# Designing a minibinder for a Bursaphelenchus galectin

The target is a galectin from Bursaphelenchus, possibly a single domain of it.

Target sequence: MGHNFEYTNPQLPFSLPTAGGLDVNAVIDIRGRLDNRTSEDFVINLSDGDDIALHVKVRFERNRQNIAFNSFEKGKWKKEVTKDVKLHNNDPAHLVVRVTEKGYFILFNGSHLGDFEHRLPAKHIQQFDLMGGIRVESLKLENFPHVEGMRHY

Starting binder sequence: MIKKVRFLDTDDPELNDLLPPIARVVRRQSRRIERRTREFTVRDRRGIRYRYRNRRGGQRLEVTAPSGRTFRFRLIDAPFGTLYLPRVR

This is the structural model for those sequences.
Amino acid sequence: MGHNFEYTNPQLPFSLPTAGGLDVNAVIDIRGRLDNRTSEDFVINLSDGDDIALHVKVRFERNRQNIAFNSFEKGKWKKEVTKDVKLHNNDPAHLVVRVTEKGYFILFNGSHLGDFEHRLPAKHIQQFDLMGGIRVESLKLENFPHVEGMRHY
Amino acid sequence: MIKKVRFLDTDDPELNDLLPPIARVVRRQSRRIERRTREFTVRDRRGIRYRYRNRRGGQRLEVTAPSGRTFRFRLIDAPFGTLYLPRVR
């Protein structure tokens, strides 16, 4: 049984437990603006302990602009998938990640960046993290596991 | 207590091999890191040197590989016992 959550202007780093893992059609929808004041990339992680099933990194420096997907397994980064995208500070950012049977369907600003195949089981994901160089206006989570103490409207 | 260690901007192959020992040292030193110790230095049996400093710009960790290359990180606290270590360029 999945639940929906919405956060307006959440403070970063934002973290949420996902006990029981993520099911197919779990959705992460992030809207905001890229923000270089901390000199950090915009990052989300779907993780199980020290393992990261999906790492998404949005780089928007003047001399390096791309969006990267990877996993972190047994203490090491694995093979990165990188998509070149023109990005600048203060650009709008709309990142959507949907869990599929084969992996993760990833949209950025209306464009399908690609699919990242499951390297680790989505049912083992226990934490969602959102941090770095973005001022988040809206965070929506769909079909997520229930988290004790969270308000649902 | 630090339960989870997250590395960022660590796509260098030499550094990737160092991430497990870095994570172990960060965990072993979690009390010092949590109480905001001013500085400490640790060396492991592999010859890797770990220099921690907490200054006005925040907590930093400098790791010197046996090759002599140095990698620097910020330490950023996150909820649920998570510590992020983004590499400083």

All structures and binding effects here come from computation rather than experiment.

## Candidate 1

Problem: The binder's Val5 hydrogen-bonds through its backbone to target Asp50, its Asn16 contacts target Lys76 and Trp77, and its Ile76 grazes target Glu40 and Met131. If you tried Val5 to Lys, Asn16 to Ile and Ile76 to Trp, what would you anticipate?

Solution: A large decline in predicted binding, so the starting design remains the parent. No reliable pose emerges. Isoleucine's side chain cannot replace Asn16's hydrogen bond to the target's Trp77 backbone, but any of the changes could be responsible.

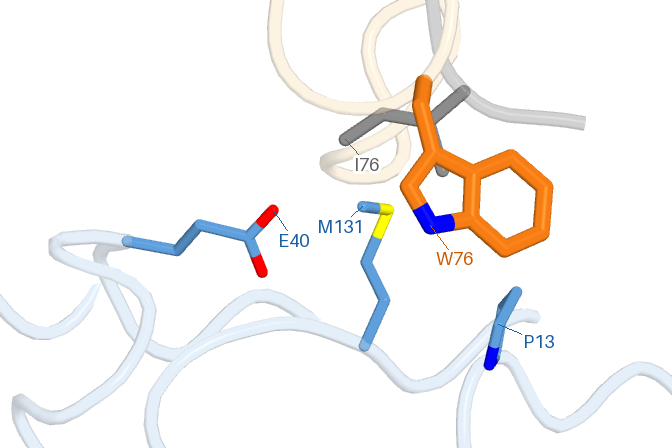
Ile76 to Trp, overlaid on the parent's pose near target Pro13, Glu40 and Met131, with the old side chain gray, the new one orange and target residues blue. Each close-up shows one of several predicted models, with close polar atoms joined by dashes; the text follows the consensus of the predictions, so the two can differ.

## Candidate 2

Problem: Binder Asp11 forms a salt bridge with target Arg64, while binder Tyr84 hydrogen-bonds to target Asn45 and Asp129 and rests against Met131. Binder Arg89 has no lasting contact. Should I prioritize Asp11 to Ser, Tyr84 to Gly and Arg89 to His?

Solution: No, keep the parent; predicted binding falls sharply. The binder's placement becomes uncertain, plausibly because both a charge pair and an aromatic ring disappear.

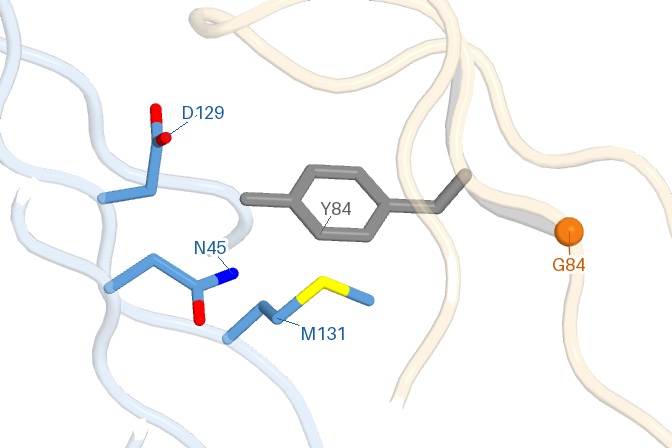
Tyr84 to Gly, overlaid on the parent's pose beside target Asn45, Asp129 and Met131.

## Candidate 3

Problem: Binder Phe7 lies against target Phe72, and binder Tyr84 against target Asp129 and Met131. True or false: Phe7 to Leu with Tyr84 to Arg would outperform the parent.

Solution: False, it is predicted to underperform badly and is dropped. It finds no convincing pose. Arginine might seem a natural partner for the target's aspartate, but these changes remove two rings that probably supply useful packing.

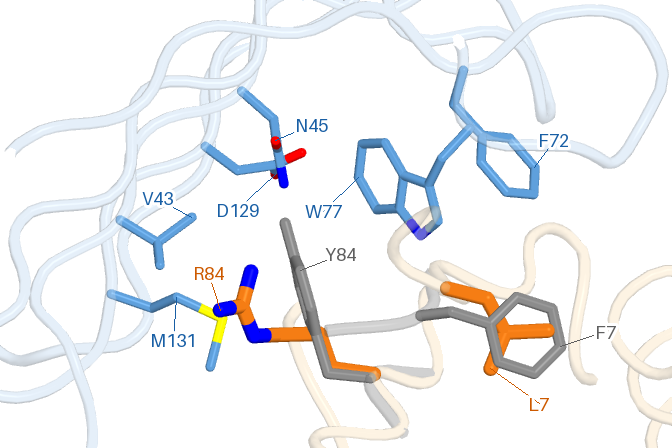
Tyr84 to Arg and Phe7 to Leu, overlaid on the parent's pose, with target Phe72, Asp129 and Met131 among the neighbors.

## Candidate 4

Problem: Binder Arg6 hydrogen-bonds to target Ser47 and the Gly49 backbone, pairs with Asp50 and touches Ile52. Binder Arg74 pairs with target Glu40. State how Arg6 to Leu with Arg74 to His alters the interaction.

Solution: The predicted interaction is diminished, and the parent stays. No dependable pose remains. Both changes take a positive charge away from an acidic partner, which may explain the loss.

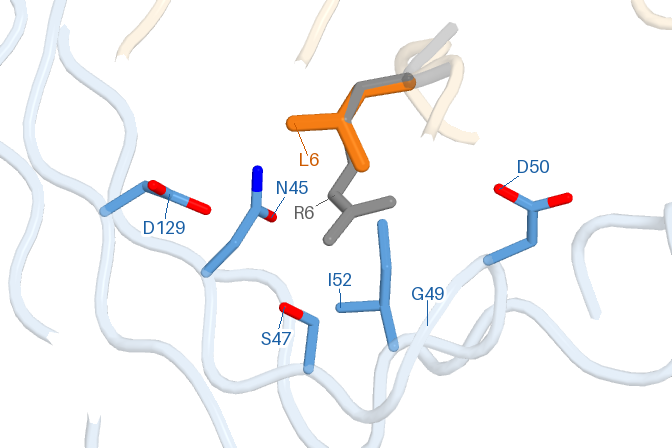
Arg6 to Leu, overlaid on the parent's pose near target Ser47, Gly49, Asp50 and Ile52.

## Candidate 5

Problem: Binder Lys4 touches target Gly49 and hydrogen-bonds to Gln127, while binder Ala78 sits against target Pro13. What would you anticipate from Lys4 to Met with Ala78 to Gln?

Solution: A decline in predicted binding, so neither is kept. The pose is unresolved. Methionine has lysine's reach without its hydrogen-bond donor, and glutamine may crowd the target's proline.

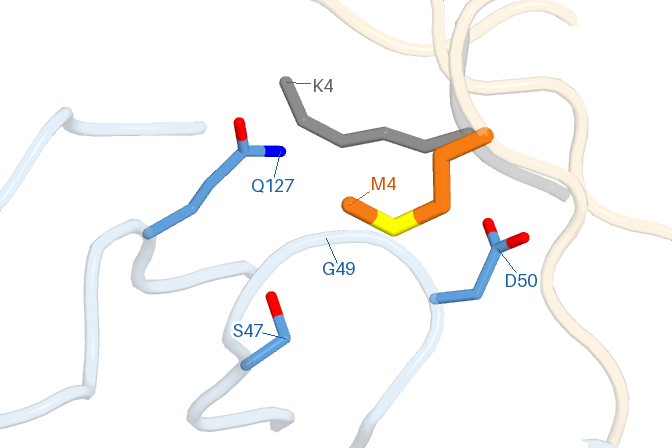
Lys4 to Met, overlaid on the parent's pose near target Gly49, Asp50 and Gln127.

## Candidate 6

Problem: In a binder loop, Asp9 pairs with target Lys57 but lies near the like-charged Asp41. On the binder's helix, Asn16 hydrogen-bonds to the target's Trp77 backbone. Should I prioritize Asp9 to Glu with Asn16 to Phe?

Solution: No, deprioritize it; predicted binding falls. The binder has no trustworthy placement. Glutamate preserves the charge, so its extra length or the loss of asparagine's amide could be the trouble.

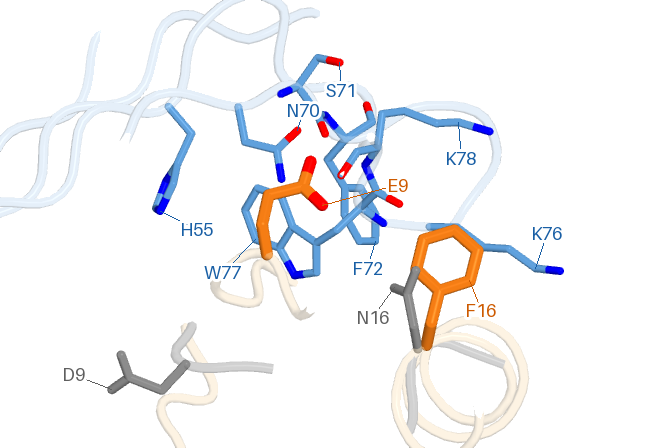
Asp9 to Glu and Asn16 to Phe, overlaid on the parent's pose near target His55, Lys76 and Trp77.

## Candidate 7

Problem: Binder Lys4 contacts target Gly49 and Gln127, while binder Val42 and Pro86 make no persistent target contact. True or false: Lys4 to Arg, Val42 to Ala and Pro86 to Tyr would outperform the parent.

Solution: True, it is predicted to bind better and becomes the parent. Binder Arg4 keeps the hydrogen bond to target Gln127, and binder Ala42 stays off the interface. Binder Tyr86 leans on target Glu40 and hydrogen-bonds to the Asp41 backbone. This added foothold may outweigh binder Tyr84's lost contacts with target Asp129, though no change is tested alone.

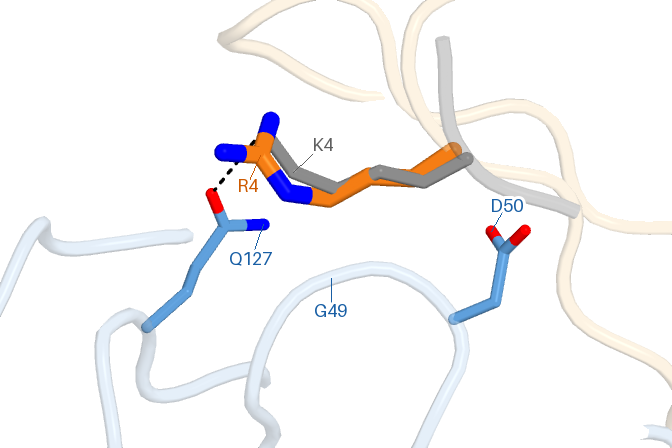
Lys4 to Arg beside target Gly49, Asp50 and Gln127.

## Candidate 8

Problem: Binder Pro20, Ala78 and Tyr84 touch target Gly75, Pro13 and Met131, respectively. State how Pro20 to Asn, Ala78 to Val and Tyr84 to Leu alter the interaction.

Solution: The predicted interaction is greatly diminished, and the parent stands. No clear pose forms. Leucine is hydrophobic but may fit less well than a flat ring, and the other changes could also disturb packing.

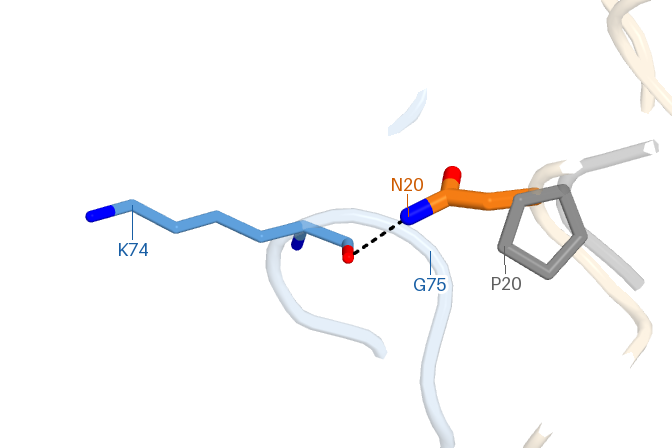
Pro20 to Asn beside target Lys74 and Gly75.

## Candidate 9

Problem: Binder Asp9 sits between target Lys57 and Asp41, and binder Arg27 forms a salt bridge with target Asp50. What would you anticipate from Asp9 to Asn with Arg27 to Lys?

Solution: A steep decline in predicted binding, so both are discarded. The pose is uncertain. Asparagine removes an attraction along with a repulsion, and lysine has less reach than arginine, but neither clearly explains so large a drop.

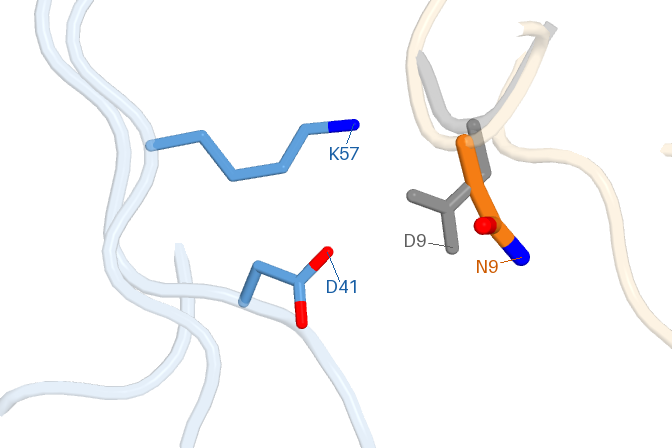
Asp9 to Asn near target Asp41 and Lys57.

## Candidate 10

Problem: Binder Asp9 pairs with target Lys57, and binder Phe80 covers target Ser15 and Pro17. Should I prioritize Asp9 to Ser with Phe80 to Arg?

Solution: No, stay with the parent; predicted binding falls a long way. Binder Ser9 hydrogen-bonds to target His55 and Lys57, and binder Arg80 to target Gln127. However, position 80 leaves target Ser15, binder Leu8 leaves target Met131, and binder Leu19 leaves target Phe72. The new hydrogen bonds may not repay the lost packing.

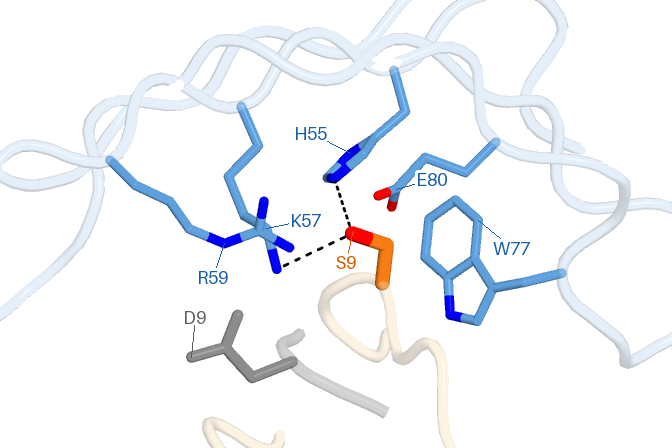
Asp9 to Ser, with the parent overlaid on the new pose, near target His55, Lys57 and Trp77.

## Candidate 11

Problem: On the binder's helix, Leu19 touches target Phe72 and Pro20 touches target Gly75. True or false: Leu19 to Arg with Pro20 to Ser would outperform the parent.

Solution: False, it is predicted to underperform by a wide margin and is set aside. No credible pose appears. Arginine may be unwelcome near the target's Lys74 and Lys76, and serine offers little packing surface.

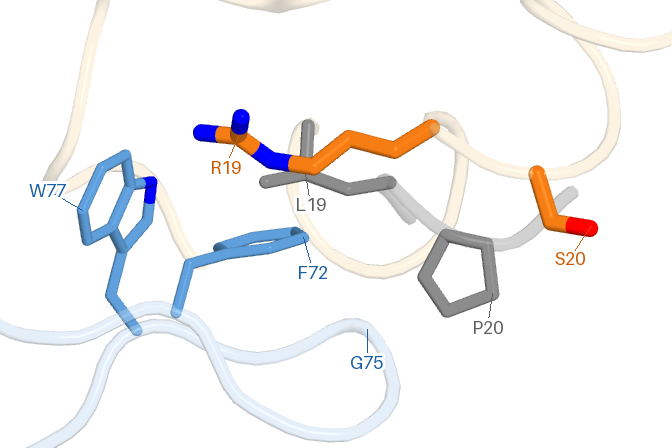
Leu19 to Arg and Pro20 to Ser near target Phe72, Gly75 and Trp77.

## Candidate 12

Problem: Binder Leu19 and Pro20 still rest against target Phe72 and Gly75. State how Leu19 to Asn with Pro20 to Leu alters the interaction.

Solution: The predicted interaction is greatly enhanced, making this the parent. Binder Asn19 retains contact with target Phe72 and hydrogen-bonds to the Gly75 backbone, while binder Leu20 covers target Lys74 and Gly75. A short amide beside a hydrophobic side chain seems to suit this target loop.

The binder's own loop also rearranges. Asp9 gives up its salt bridge and its repulsion for a backbone hydrogen bond to target Trp77, while binder Leu8 and Thr10 now hydrogen-bond to target Lys57.

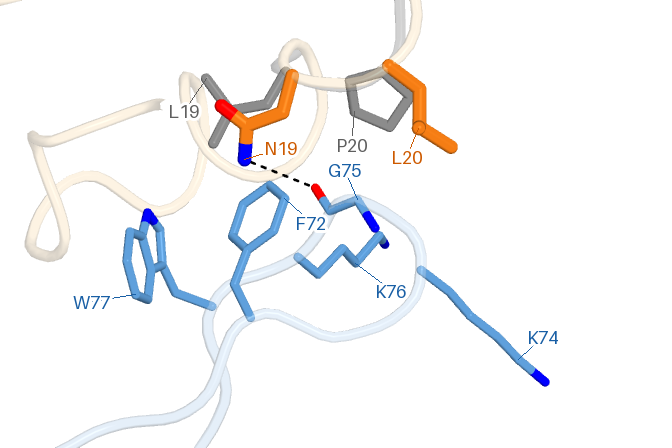
Leu19 to Asn and Pro20 to Leu beside target Phe72, Lys74, Gly75, Lys76 and Trp77.

## Candidate 13

Problem: Binder Asn16 contacts target Lys76 and Trp77, and binder Tyr84 rests on target Met131. What would you anticipate from Asn16 to Arg with Tyr84 to Arg?

Solution: A large decline in predicted binding, leaving the parent in place. The binder cannot be positioned reliably. One arginine brings positive charge toward the target's lysine and the other replaces a ring against its methionine; either could be costly.

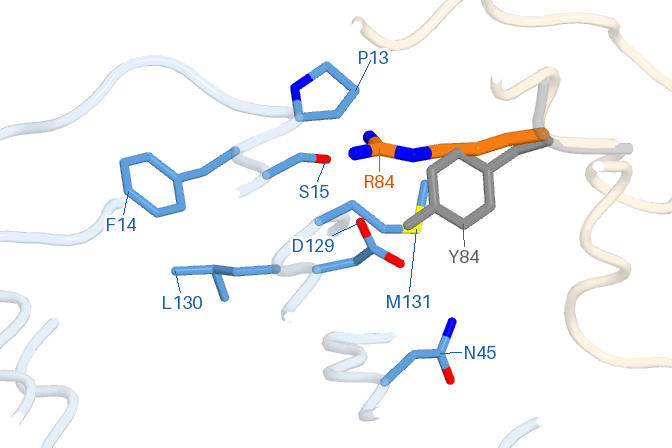
Tyr84 to Arg, overlaid on the parent's pose near target Pro13, Asp129 and Met131.

## Candidate 14

Problem: Binder Asp11 pairs with target Arg59 and Arg64, close to the like-charged Glu80. Binder Pro79 touches target Ser15. Should I prioritize Asp11 to Glu with Pro79 to His?

Solution: No, keep the parent; predicted binding falls. Binder Glu11 holds both salt bridges and escapes the repulsion, while binder His79 touches target Tyr153 instead of Ser15. Binder Thr10 loses its hydrogen bond to target Lys57, but these mixed shifts do not clearly explain the decline.

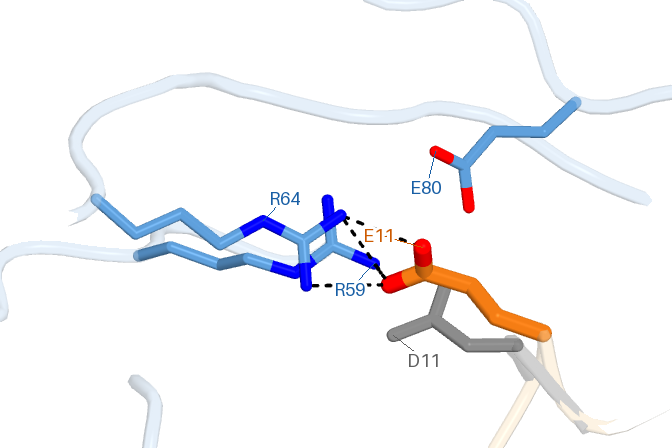
Asp11 to Glu near target Arg59, Arg64 and Glu80.

## Candidate 15

Problem: Binder Arg4 lies against target Gln127. Binder Arg6 hydrogen-bonds to target Ser47 and Gly49 and now pairs with Asp129. True or false: Arg4 to Ile with Arg6 to Met would outperform the parent.

Solution: False, it is predicted to do far worse and is dropped. No convincing pose survives. As in candidates 4 and 5, hydrophobic side chains seem poorly matched to this polar patch.

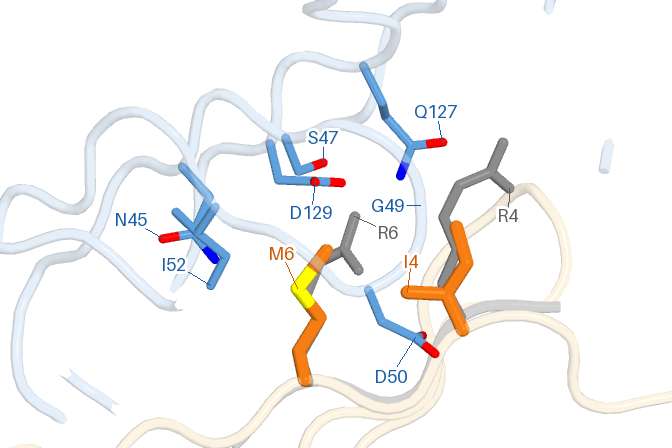
Arg6 to Met and Arg4 to Ile near target Ser47, Gly49, Gln127 and Asp129.

## Candidate 16

Problem: Binder Tyr84 touches target Met131. Binder Tyr86 leans on target Glu40 and hydrogen-bonds to the Ser39 and Asp41 backbones. State how Tyr84 to Phe with Tyr86 to Ser alters the interaction.

Solution: The predicted interaction is strongly enhanced, and this becomes the parent. Binder Phe84 nestles against target Pro13, Asp129 and Met131, while binder Ser86 hydrogen-bonds to target Glu40. Unlike glycine, arginine or leucine, phenylalanine preserves the ring, which may settle better without a hydroxyl or a bulky neighbor. The two changes share the credit.

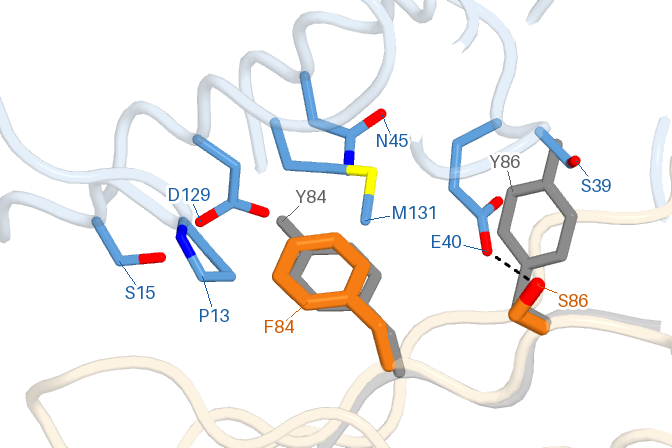
Tyr84 to Phe and Tyr86 to Ser near target Pro13, Glu40, Asp129 and Met131.

## Candidate 17

Problem: Binder Asp9 hydrogen-bonds through its backbone to target Trp77, and binder Asp17 pairs with target Lys76. What would you anticipate from Asp9 to Phe with Asp17 to Glu?

Solution: A decline in predicted binding, so the parent stays. Binder Glu17 keeps the salt bridge, and binder Phe9 contacts target His55, Lys57, Trp77 and Glu80. Yet binder Leu8 and Thr10 lose their hydrogen bonds to target Lys57, as does binder Val5 to target Asp50. The ring may be displacing the surrounding backbone.

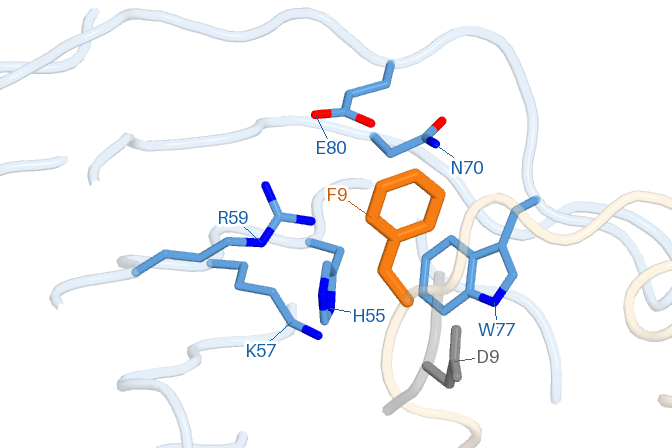
Asp9 to Phe near target His55, Lys57, Trp77 and Glu80.

## What this target wants

Candidate 16 is the best design, with a confidently modelled interface and far better predicted binding than the start. It carries Lys4 to Arg, Leu19 to Asn, Pro20 to Leu, Val42 to Ala, Tyr84 to Phe and Pro86 to Ser.

Final binder sequence: MIKRVRFLDTDDPELNDLNLPIARVVRRQSRRIERRTREFTARDRRGIRYRYRNRRGGQRLEVTAPSGRTFRFRLIDAPFGTLFLSRVR

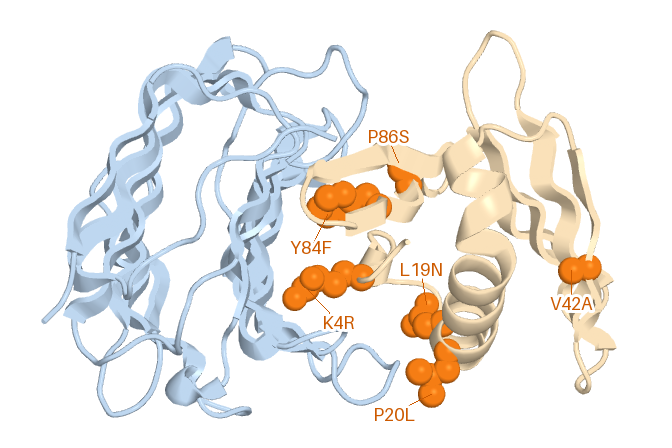
The final complex, with the target pale blue, the binder pale orange and side chains that differ from the start as orange spheres.

Because the changes come in groups, individual preferences are inferences. The predictions favor hydrophobic packing on the target's sheet: binder Phe84 and Leu8 against target Met131, binder Phe80 over target Ser15 and Pro17, and binder Phe7 on target Phe72. A small residue at binder position 78 appears to suit target Pro13.

Along the target's loop from Lys74 to Trp77, they favor short amides at binder positions 16 and 19 to bond with the backbone, and leucine at 20 for packing. Elsewhere they favor matched polar partners: binder Arg4 with target Gln127, and binder Ser86 with target Glu40. Binder Arg6, Arg27 and Arg74 meet target Asp129, Asp50 and Glu40, while binder Asp11 faces target Arg59 and Arg64, and binder Asp17 faces target Lys76.

The predictions argue against hydrophobic replacements at binder positions 4, 6 and 16, arginine at 16, 19 or 80, and removing the ring at 84. They also favor leaving binder Asp9 alone, since every candidate that replaces it fares worse, even when the new side chain makes more contacts.